Side-chain swaps in an antibody against ribosomal protein bL17

The surface this antibody Fv covers on bL17, a protein of the bacterial large ribosomal subunit, takes in a helix, neighboring beta strands and the C-terminal tail. It mixes nonpolar and aromatic side chains with charged ones. Every structure here, and every gain, loss or lack of change in binding, is computed rather than measured.

Target sequence: MRHKLAGRKFNRTSAHRQAMFKNMAVSLIEHELIKTTLPKAKDLRRVIEPMITHAKNNDTVAARRLAFARLRDRAAVQKLFAELAPRYQERAGGYVRILKCDFRAGDQAPMAYVELVDRPVAE

Starting antibody: VH: QVQLQQSGPRLVRPSQTLSLTCAISGDSVSNSGYAWSWIRQSPSRGLEWLGRTYPYDGRSNEYAVSVKSRITVNPDTSRNQFTLQLNSVTPEDTALYYCARSSVTIPGSIFGYWGQGTLVTVSS VL: QSALTQPASVSGSPGQSITISCTGTSSVVRYGFLVTWYQQHPDKAPKVLLYYDDRRPSGVSSRFSGSKSGNTASLTISGLQAEDQADYHCSSEVSVSEAVFGGGTKLTVL

In silico complex, binder last:
């Protein structure tokens, strides 16, 4: 039996991590290129790629509400369905590229660029 | 709408400490997505990034090599502001000083929001 | 000296196209050379014009475009207008986190 400690509260680190992750997802959709740690980049790809796949063939009020529940950002949801989903219609996945790069000073965290493939050039 | 409002003295004597404050509205200085910088501009040096703080991210502050020995940037979460302290100033520190915000995840140190600027003259 | 080199000034007439260059040193290129362009009118703070070399933020005219080849980035302004008269600054990173700016370019519209 695991020892139970009276009065232990829920770990706030999990809520903080979820909020940061939503912000990263919105940033990737908006800017199409971000820089983060390699583990976060891999986790972000696992979330974003299914979202794009779902949006490609399912642009309904219900689907947009589900995406909003994850992203909590109206502009990001609009871009996901209006721009990203059409962009990747002929692509069978692999919408996110991860490029390993330098290490962060101080803690030597492995860093990576995360980008959406075929992102448009200005004009 | 995010706004950065600067305050502080416009004249500082040589060898004294230059202190400036940047008050934030429409955002929080402790927002985990952002970093907060001081940048200065002079005719001889153009725009020059001085330093950056990450109050929520937990990273150590970063400072330009040229001022690293004399600079401190401090967040004040209770007043929703951050400050610049530059010690042992000389007339070469005369410049227009800006505070600015950048994203911690957007590469390239892109400064999307700026304060109005404070012209600081260092002279005797 | 700045790690990013810009011409001190350029000029053009209304309706023309002009280009402003920004050339990085090997230390800037080594750390992932992504260029941001700022427009600065007199007595105003700089404003982001382009980021990621060629990406326009919402609200920036399509008359502004960017390109990059090797260690040189270029800002092109087509259909030059009187209101484009301003200082233009390029920016990048010289190390993991140290931001650097070019010396700035004064654009005069004749």
């Amino acid at each position: 039996m695991r020892h139970k400690l009276a009065g232990r509260k829920f770990n706030r680190t999990s809520a903080h991590r979820q909020a940061m992750f939503k912000n990263m997802a919105v940033s990737l959709i908006e800017h199409e290129l971000i820089k983060t740690t390699l583990p976060k980049a891999k986790d972000l790809r696992r979330v974003i790629e299914p979202m794009i796949t779902h949006a490609k063939n399912n642009d309904t009020v219900a689907a947009r509400r589900l995406a909003f529940a994850r992203l909590r950002d109206r502009a990001a949801v609009q871009k996901l369905f209006a721009e990203l989903a059409p962009r990747y219609q002929e692509r069978a996945g692999g919408y996110v590229r991860i490029l390993k790069c330098d290490f962060r000073a101080g803690d030597q965290a492995p860093m990576a660029y995360v980008e959406l493939v075929d992102r448009p050039v200005a004009e | 709408q995010v706004q950065l409002q600067q305050s502080g003295p416009r004249l500082v004597r040589p060898s004294q400490t230059l202190s400036l404050t940047c008050a934030i509205s429409g955002d929080s200085v402790s927002n985990s997505g952002y970093a907060w910088s001081w940048i200065r501009q002079s005719p001889s040096r153009g725009l020059e990034w001085l330093g950056r703080t990450y109050p929520y991210d937990g990273r150590s502050n970063e400072y330009a090599v040229s001022v690293k020995s004399r600079i401190t940037v401090n967040p004040d979460t209770s007043r929703n502001q951050f400050t610049l302290q530059l010690n042992s100033v000389t007339p070469e520190d005369t410049a227009l000083y800006y505070c600015a915000r950048s994203s911690v995840t957007i590469p390239g140190s892109i400064f999307g929001y700026w304060g109005q600027g404070t012209l600081v003259t260092v002279s005797s | 000296q700045s790690a990013l080199t810009q011409p001190a000034s350029v000029s053009g007439s209304p309706g023309q196209s002009i280009t402003i260059s920004c050339t990085g040193t090997s230390s800037v290129v080594r750390y992932g050379f992504l260029v941001t362009w700022y427009q600065q009118h007199p007595d105003k703070a700089p404003k982001v014009l382009l980021y990621y070399d060629d990406r326009r933020p919402s609200g920036v005219s399509s008359r502004f475009s960017g390109s990059k080849s090797g260690n040189t980035a270029s800002l092109t302004i087509s259909g030059l207008q009187a209101e484009d008269q301003a200082d233009y600054h390029c920016s990048s990173e010289v190390s993991v986190s140290e931001a650097v700016f070019g010396g700035g370019t004064k654009l005069t519209v004749l």

H: and L: mark the antibody's heavy and light chains, each numbered sequentially. Residues without a prefix belong to the target, so H31 is a target histidine and L33 a target leucine.

At the start, the antibody's CDR-H3 loop pairs its backbone with K35 and rests against H31, L33, I34 and Y113. CDR-L2 also meets H31 and L33 and reaches the tail, while CDR-H2 touches H16 and R104. Each trial is made from, and compared with, the best design so far, called the reference.

Trial 1. What does L:R55K do in CDR-L2?

Prediction: The swap is predicted to impair binding and is not kept. The arginine hydrogen-bonds to the backbone of H31, despite lying near the positive R119. The lysine variant cannot be placed reliably on the target. Since both residues are positive, arginine's reach and hydrogen-bonding geometry may be what matters.

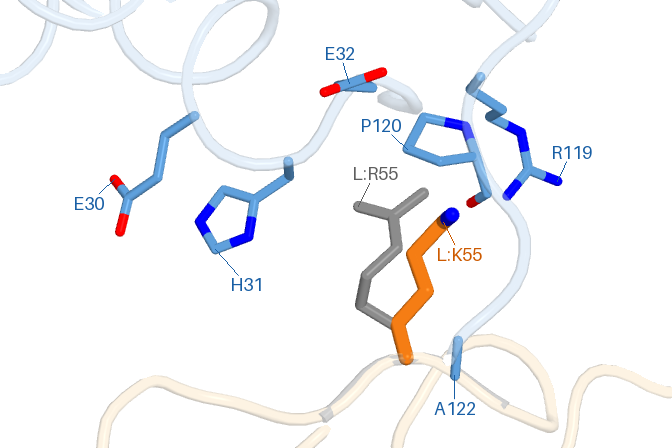
L:R55K is overlaid on the reference pose near H31, E32 and R119, with the old side chain gray, the new one orange and target residues blue. Dashes in these pictures mark polar contacts in a single prediction; the text counts only contacts that most of the models share.

Trial 2. What happens with H:Y56T/H:I106F, in CDR-H2 and CDR-H3?

Prediction: Together they are predicted to diminish binding sharply, so the reference stands. H:Y56 lies against H16 and hydrogen-bonds to it, and H:I106 rests on H31. The variant has no dependable pose. Threonine may fall short of H16, or phenylalanine may crowd H31, but the two effects cannot be separated.

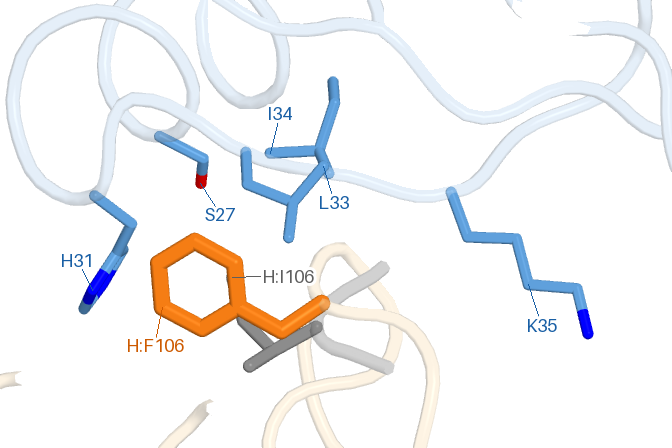
H:I106F is overlaid on the reference pose near S27, H31 and I34.

Trial 3. How does H:T105D fare in CDR-H3?

Prediction: Aspartate is predicted to impair binding, and threonine stays. H:T105 makes a backbone-to-backbone hydrogen bond with K35, whereas the variant's placement is uncertain. Aspartate could in principle make the same bond, so the cost may come from partly burying its charge.

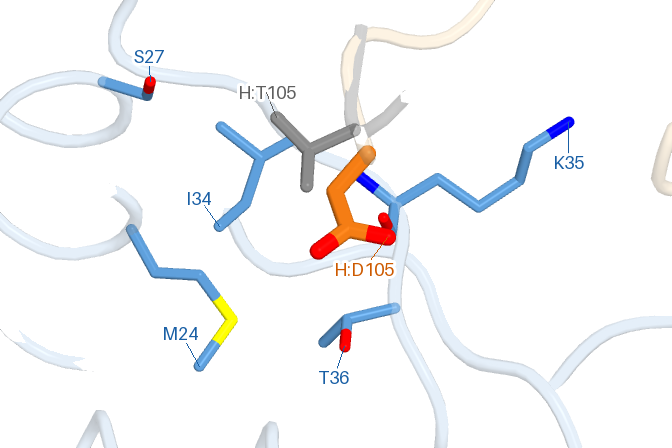
H:T105D is shown with M24, S27 and K35.

Trial 4. What follows from L:L34V in CDR-L1?

Prediction: This swap is predicted to impair binding severely and is dropped. The leucine only grazes L33, and the valine variant yields no trustworthy pose. So light a contact does not explain so large an effect.

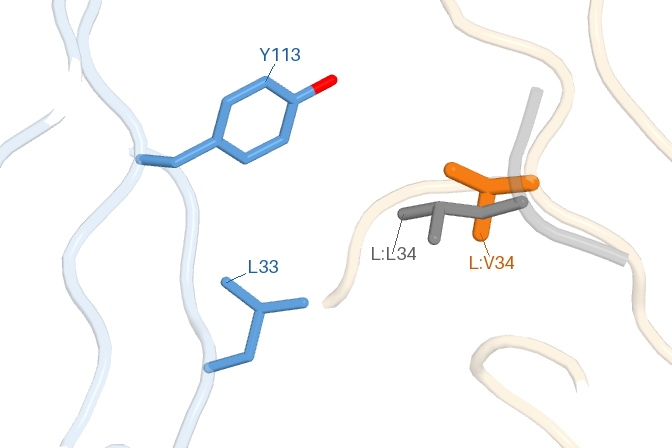
L:L34V is overlaid on the reference pose beside L33 and Y113.

Trial 5. What about an aromatic ring at that position, L:L34Y?

Prediction: Tyrosine is also predicted to diminish binding greatly, and leucine remains. The light touch on L33 gives way to an uncertain pose. With both a smaller and a larger residue disfavored, leucine's shape may help hold the surrounding loops in place.

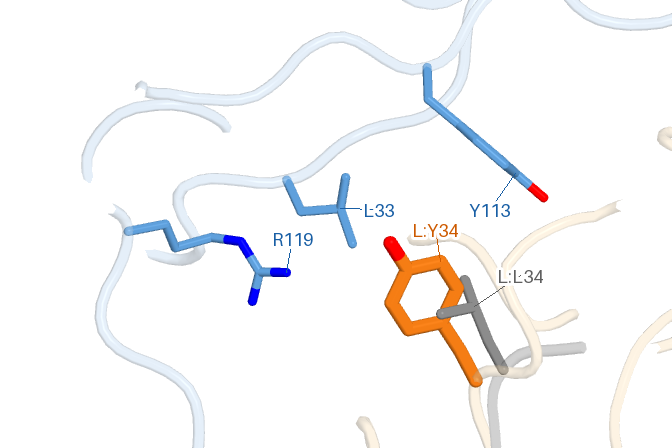
L:L34Y is shown with L33, Y113 and R119.

Trial 6. What is the effect of L:Y31F in CDR-L1?

Prediction: Removing the hydroxyl is predicted to impair binding, so tyrosine is retained. In the reference it just brushes Y113, and the variant cannot be positioned with confidence. The hydroxyl may have a polar role, though this contact does not establish one.

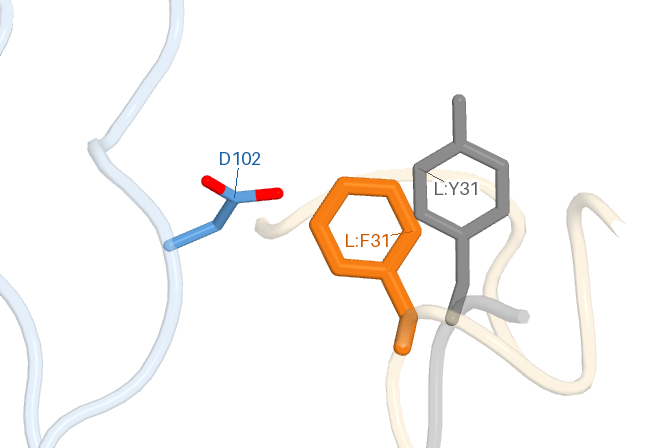
L:Y31F is shown with D102.

Trial 7. How does the design respond to L:R56Y in CDR-L2?

Prediction: The swap is predicted to diminish binding and is set aside. The arginine makes only glancing contact with E123, and no reliable pose emerges for tyrosine. Lost attraction to that acidic residue is one possible reason.

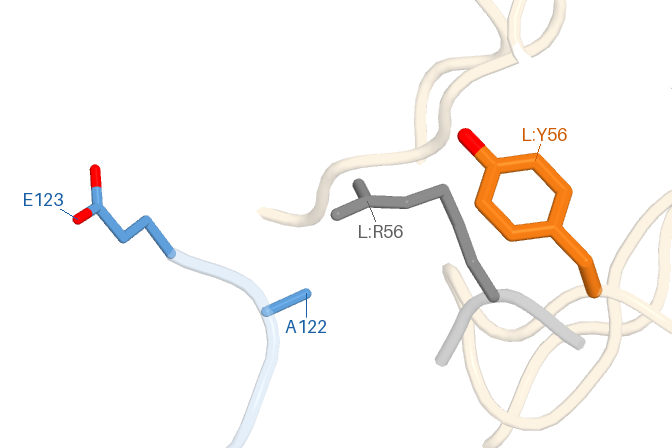
L:R56Y is shown with A122 and E123.

Trial 8. What comes of L:G32F in CDR-L1?

Prediction: Phenylalanine is predicted to improve binding, and this variant becomes the reference. Glycine scarcely reaches Y113, whereas the ring lies against L33, L99, Y113 and E115. Covering this largely nonpolar face of the strands probably accounts for the gain. Elsewhere, H:S60 now meets G106, L:D53 meets A122 and L:V96 meets K35.

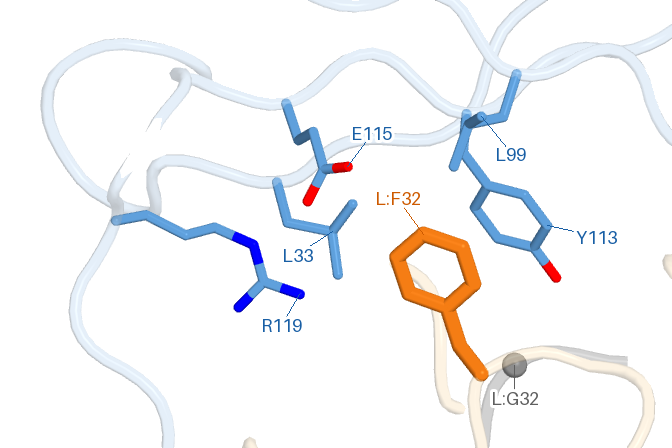
L:G32F is shown with L33, L99, Y113 and E115, the earlier antibody overlaid on the new pose.

Trial 9. What does H:P107M do in CDR-H3?

Prediction: Methionine is predicted to impair binding severely, so proline stays. The proline nestles among L33, I34, K35 and Y113, while the variant has no dependable placement. The compact ring probably both fits this spot and stiffens the loop, which a long, flexible side chain would do less well.

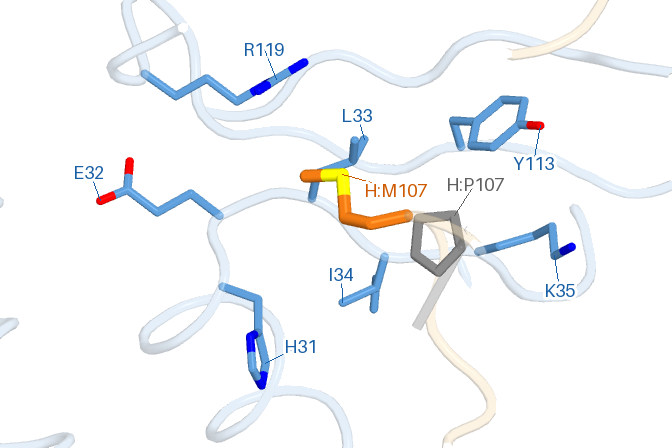
H:P107M is overlaid on the reference pose among L33, I34, K35 and Y113.

Trial 10. How does L:F32I in CDR-L1 compare with the reference?

Prediction: It is predicted to boost binding and is carried forward. Isoleucine keeps the contacts with L33, L99 and Y113 but no longer reaches E115. Elsewhere, L:R30 gains a salt bridge with D102, H:S32 a hydrogen bond to N23 and H:T105 a contact with M24, while L:V96 stops resting on K35. A smaller, branched group may cover the nonpolar patch while letting the other loops settle.

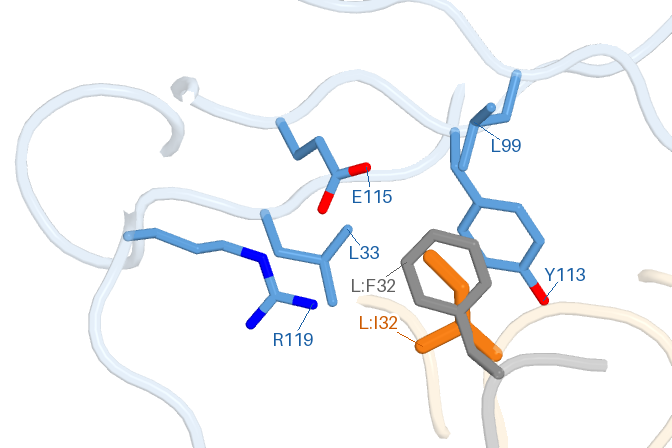
L:F32I is shown with L33, L99, Y113 and E115.

Trial 11. What happens with L:D53S in CDR-L2?

Prediction: Binding is predicted to stay about the same, and the reference is unchanged. Aspartate only skims A122, and serine has no lasting target contact. Hydrogen bonds appear from L:Y51 to H31 and from L:D54 to the A122 backbone, and L:S67 meets E123. However, H:S32 loses its bond to N23, and L:V96 leaves F103 and R104. These shifts may offset one another.

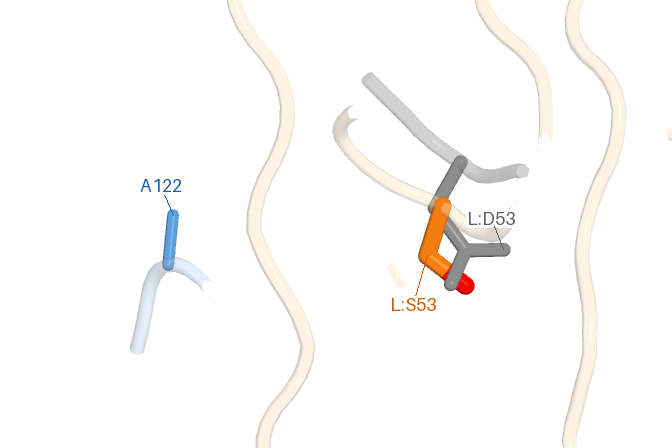
L:D53S is shown with A122.

Trial 12. What is the effect of H:T105L in CDR-H3?

Prediction: Leucine is predicted to improve binding and joins the reference. It preserves the backbone bond with K35 and the contact with M24, but gives up threonine's hydrogen bond to S27. Taken with the aspartate result, this suggests that a nonpolar fit against M24 is worth more here than a polar group. The other shifts offer no obvious help: L:R55 nears the like-charged R119, H:S32 loses its bond to N23 and L:V96 leaves F103.

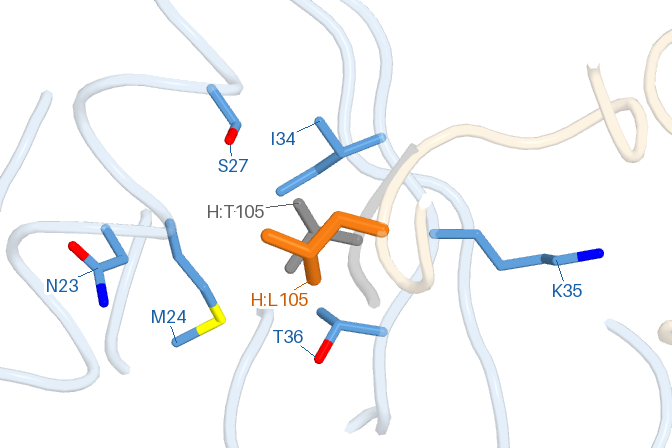
H:T105L is shown with M24, S27 and K35.

Trial 13. What follows from H:G33L/H:I106L, in CDR-H1 and CDR-H3?

Prediction: The pair is predicted to boost binding, and both swaps are kept. H:G33 has no stable target contact, but leucine in its place reaches N23 on the helix. H:L106 rests on H31 as isoleucine does, and L:Y51 gains a hydrogen bond to that histidine. Wider coverage of the helix or a better fit around H31 could be responsible, as neither swap is tested alone.

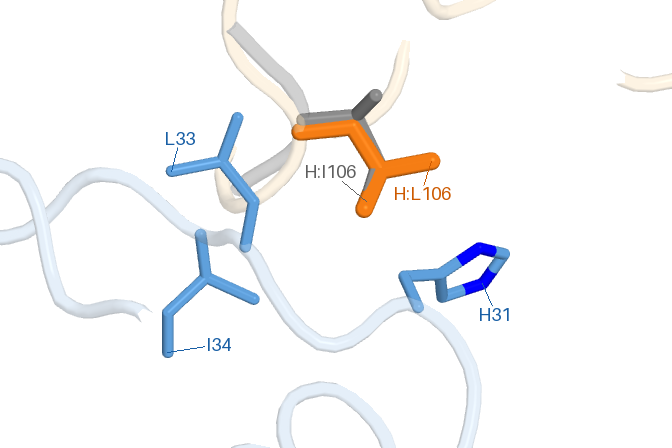
H:I106L is shown with H31, L33 and I34.

Trial 14. How does H:P107D/L:L34M fare, in CDR-H3 and CDR-L1?

Prediction: This combination is predicted to diminish binding greatly, and neither swap is kept. Aspartate forms a salt bridge with K35 and both touches and hydrogen-bonds to Y113, but lacks proline's contacts with L33 and I34. Methionine keeps leucine's contact with L33 and adds Y113.

Around them, L:Y31 loses its packing with Y113, L:I32 with L33 and L:Y52 with H31, although L:V96 gains R104. The new polar bonds apparently cannot make up for the disturbed packing. Other swaps at both positions are also predicted to impair binding, so either change could contribute.

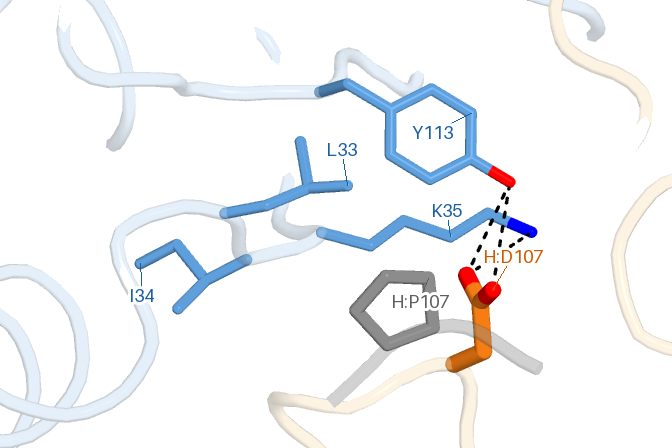
H:P107D is shown with L33, I34, K35 and Y113.

Trial 15. What does L:D54S do in CDR-L2?

Prediction: The swap is predicted to leave binding essentially unchanged and is not adopted. Aspartate rests against A122, which serine only brushes. This contact with the tail seems to contribute little.

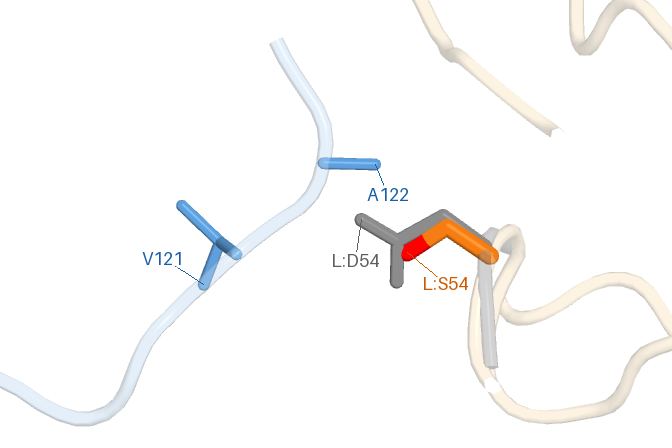
L:D54S is shown with V121 and A122.

The best design overall carries H:G33L/H:T105L/H:I106L/L:G32I. Together these swaps are predicted to improve binding greatly over the start, and the interface is modelled with confidence.

Final antibody: VH: QVQLQQSGPRLVRPSQTLSLTCAISGDSVSNSLYAWSWIRQSPSRGLEWLGRTYPYDGRSNEYAVSVKSRITVNPDTSRNQFTLQLNSVTPEDTALYYCARSSVLLPGSIFGYWGQGTLVTVSS VL: QSALTQPASVSGSPGQSITISCTGTSSVVRYIFLVTWYQQHPDKAPKVLLYYDDRRPSGVSSRFSGSKSGNTASLTISGLQAEDQADYHCSSEVSVSEAVFGGGTKLTVL

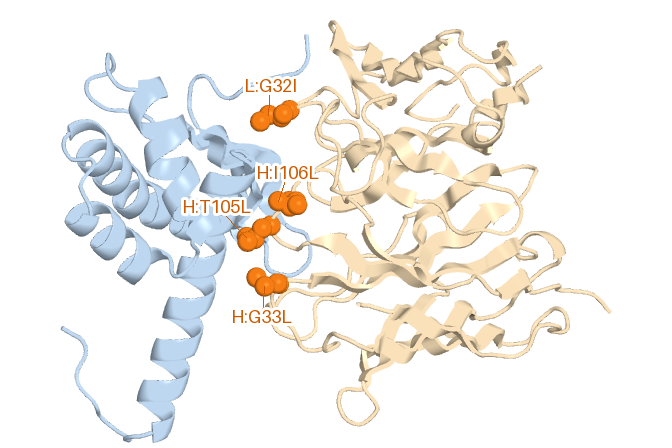
The whole final complex shows the target in pale blue and the antibody in pale orange, with side chains that differ from the start as orange spheres.

What does bL17 want from a binder? The predictions favor well-fitted nonpolar side chains over the strand surface around L33, L99 and Y113. Proline suits H:107 and leucine suits L:34, while at L:32 isoleucine ranks above phenylalanine, and phenylalanine above glycine. Along the helix, they favor leucine at H:105, which lies against M24 while its backbone pairs with K35. Leucines at H:33 and H:106, facing N23 and H31, are supported only as a pair.

Polar contacts surround this core in the final model. L:Y51, L:Y52 and L:R55 gather around H31, L:R30 and L:Y31 engage D102, and L:E93 forms a salt bridge with K35. Of these, only L:R55 and L:Y31 are tested, and each is favored over a close chemical relative. Arginine is also preferred to tyrosine at L:56, whereas L:53 and L:54 each accept serine with little predicted effect.

The predictions argue against aspartate at H:105, against replacing the proline at H:107 or resizing the leucine at L:34, and against giving up close nonpolar packing for an extra salt bridge or hydrogen bond.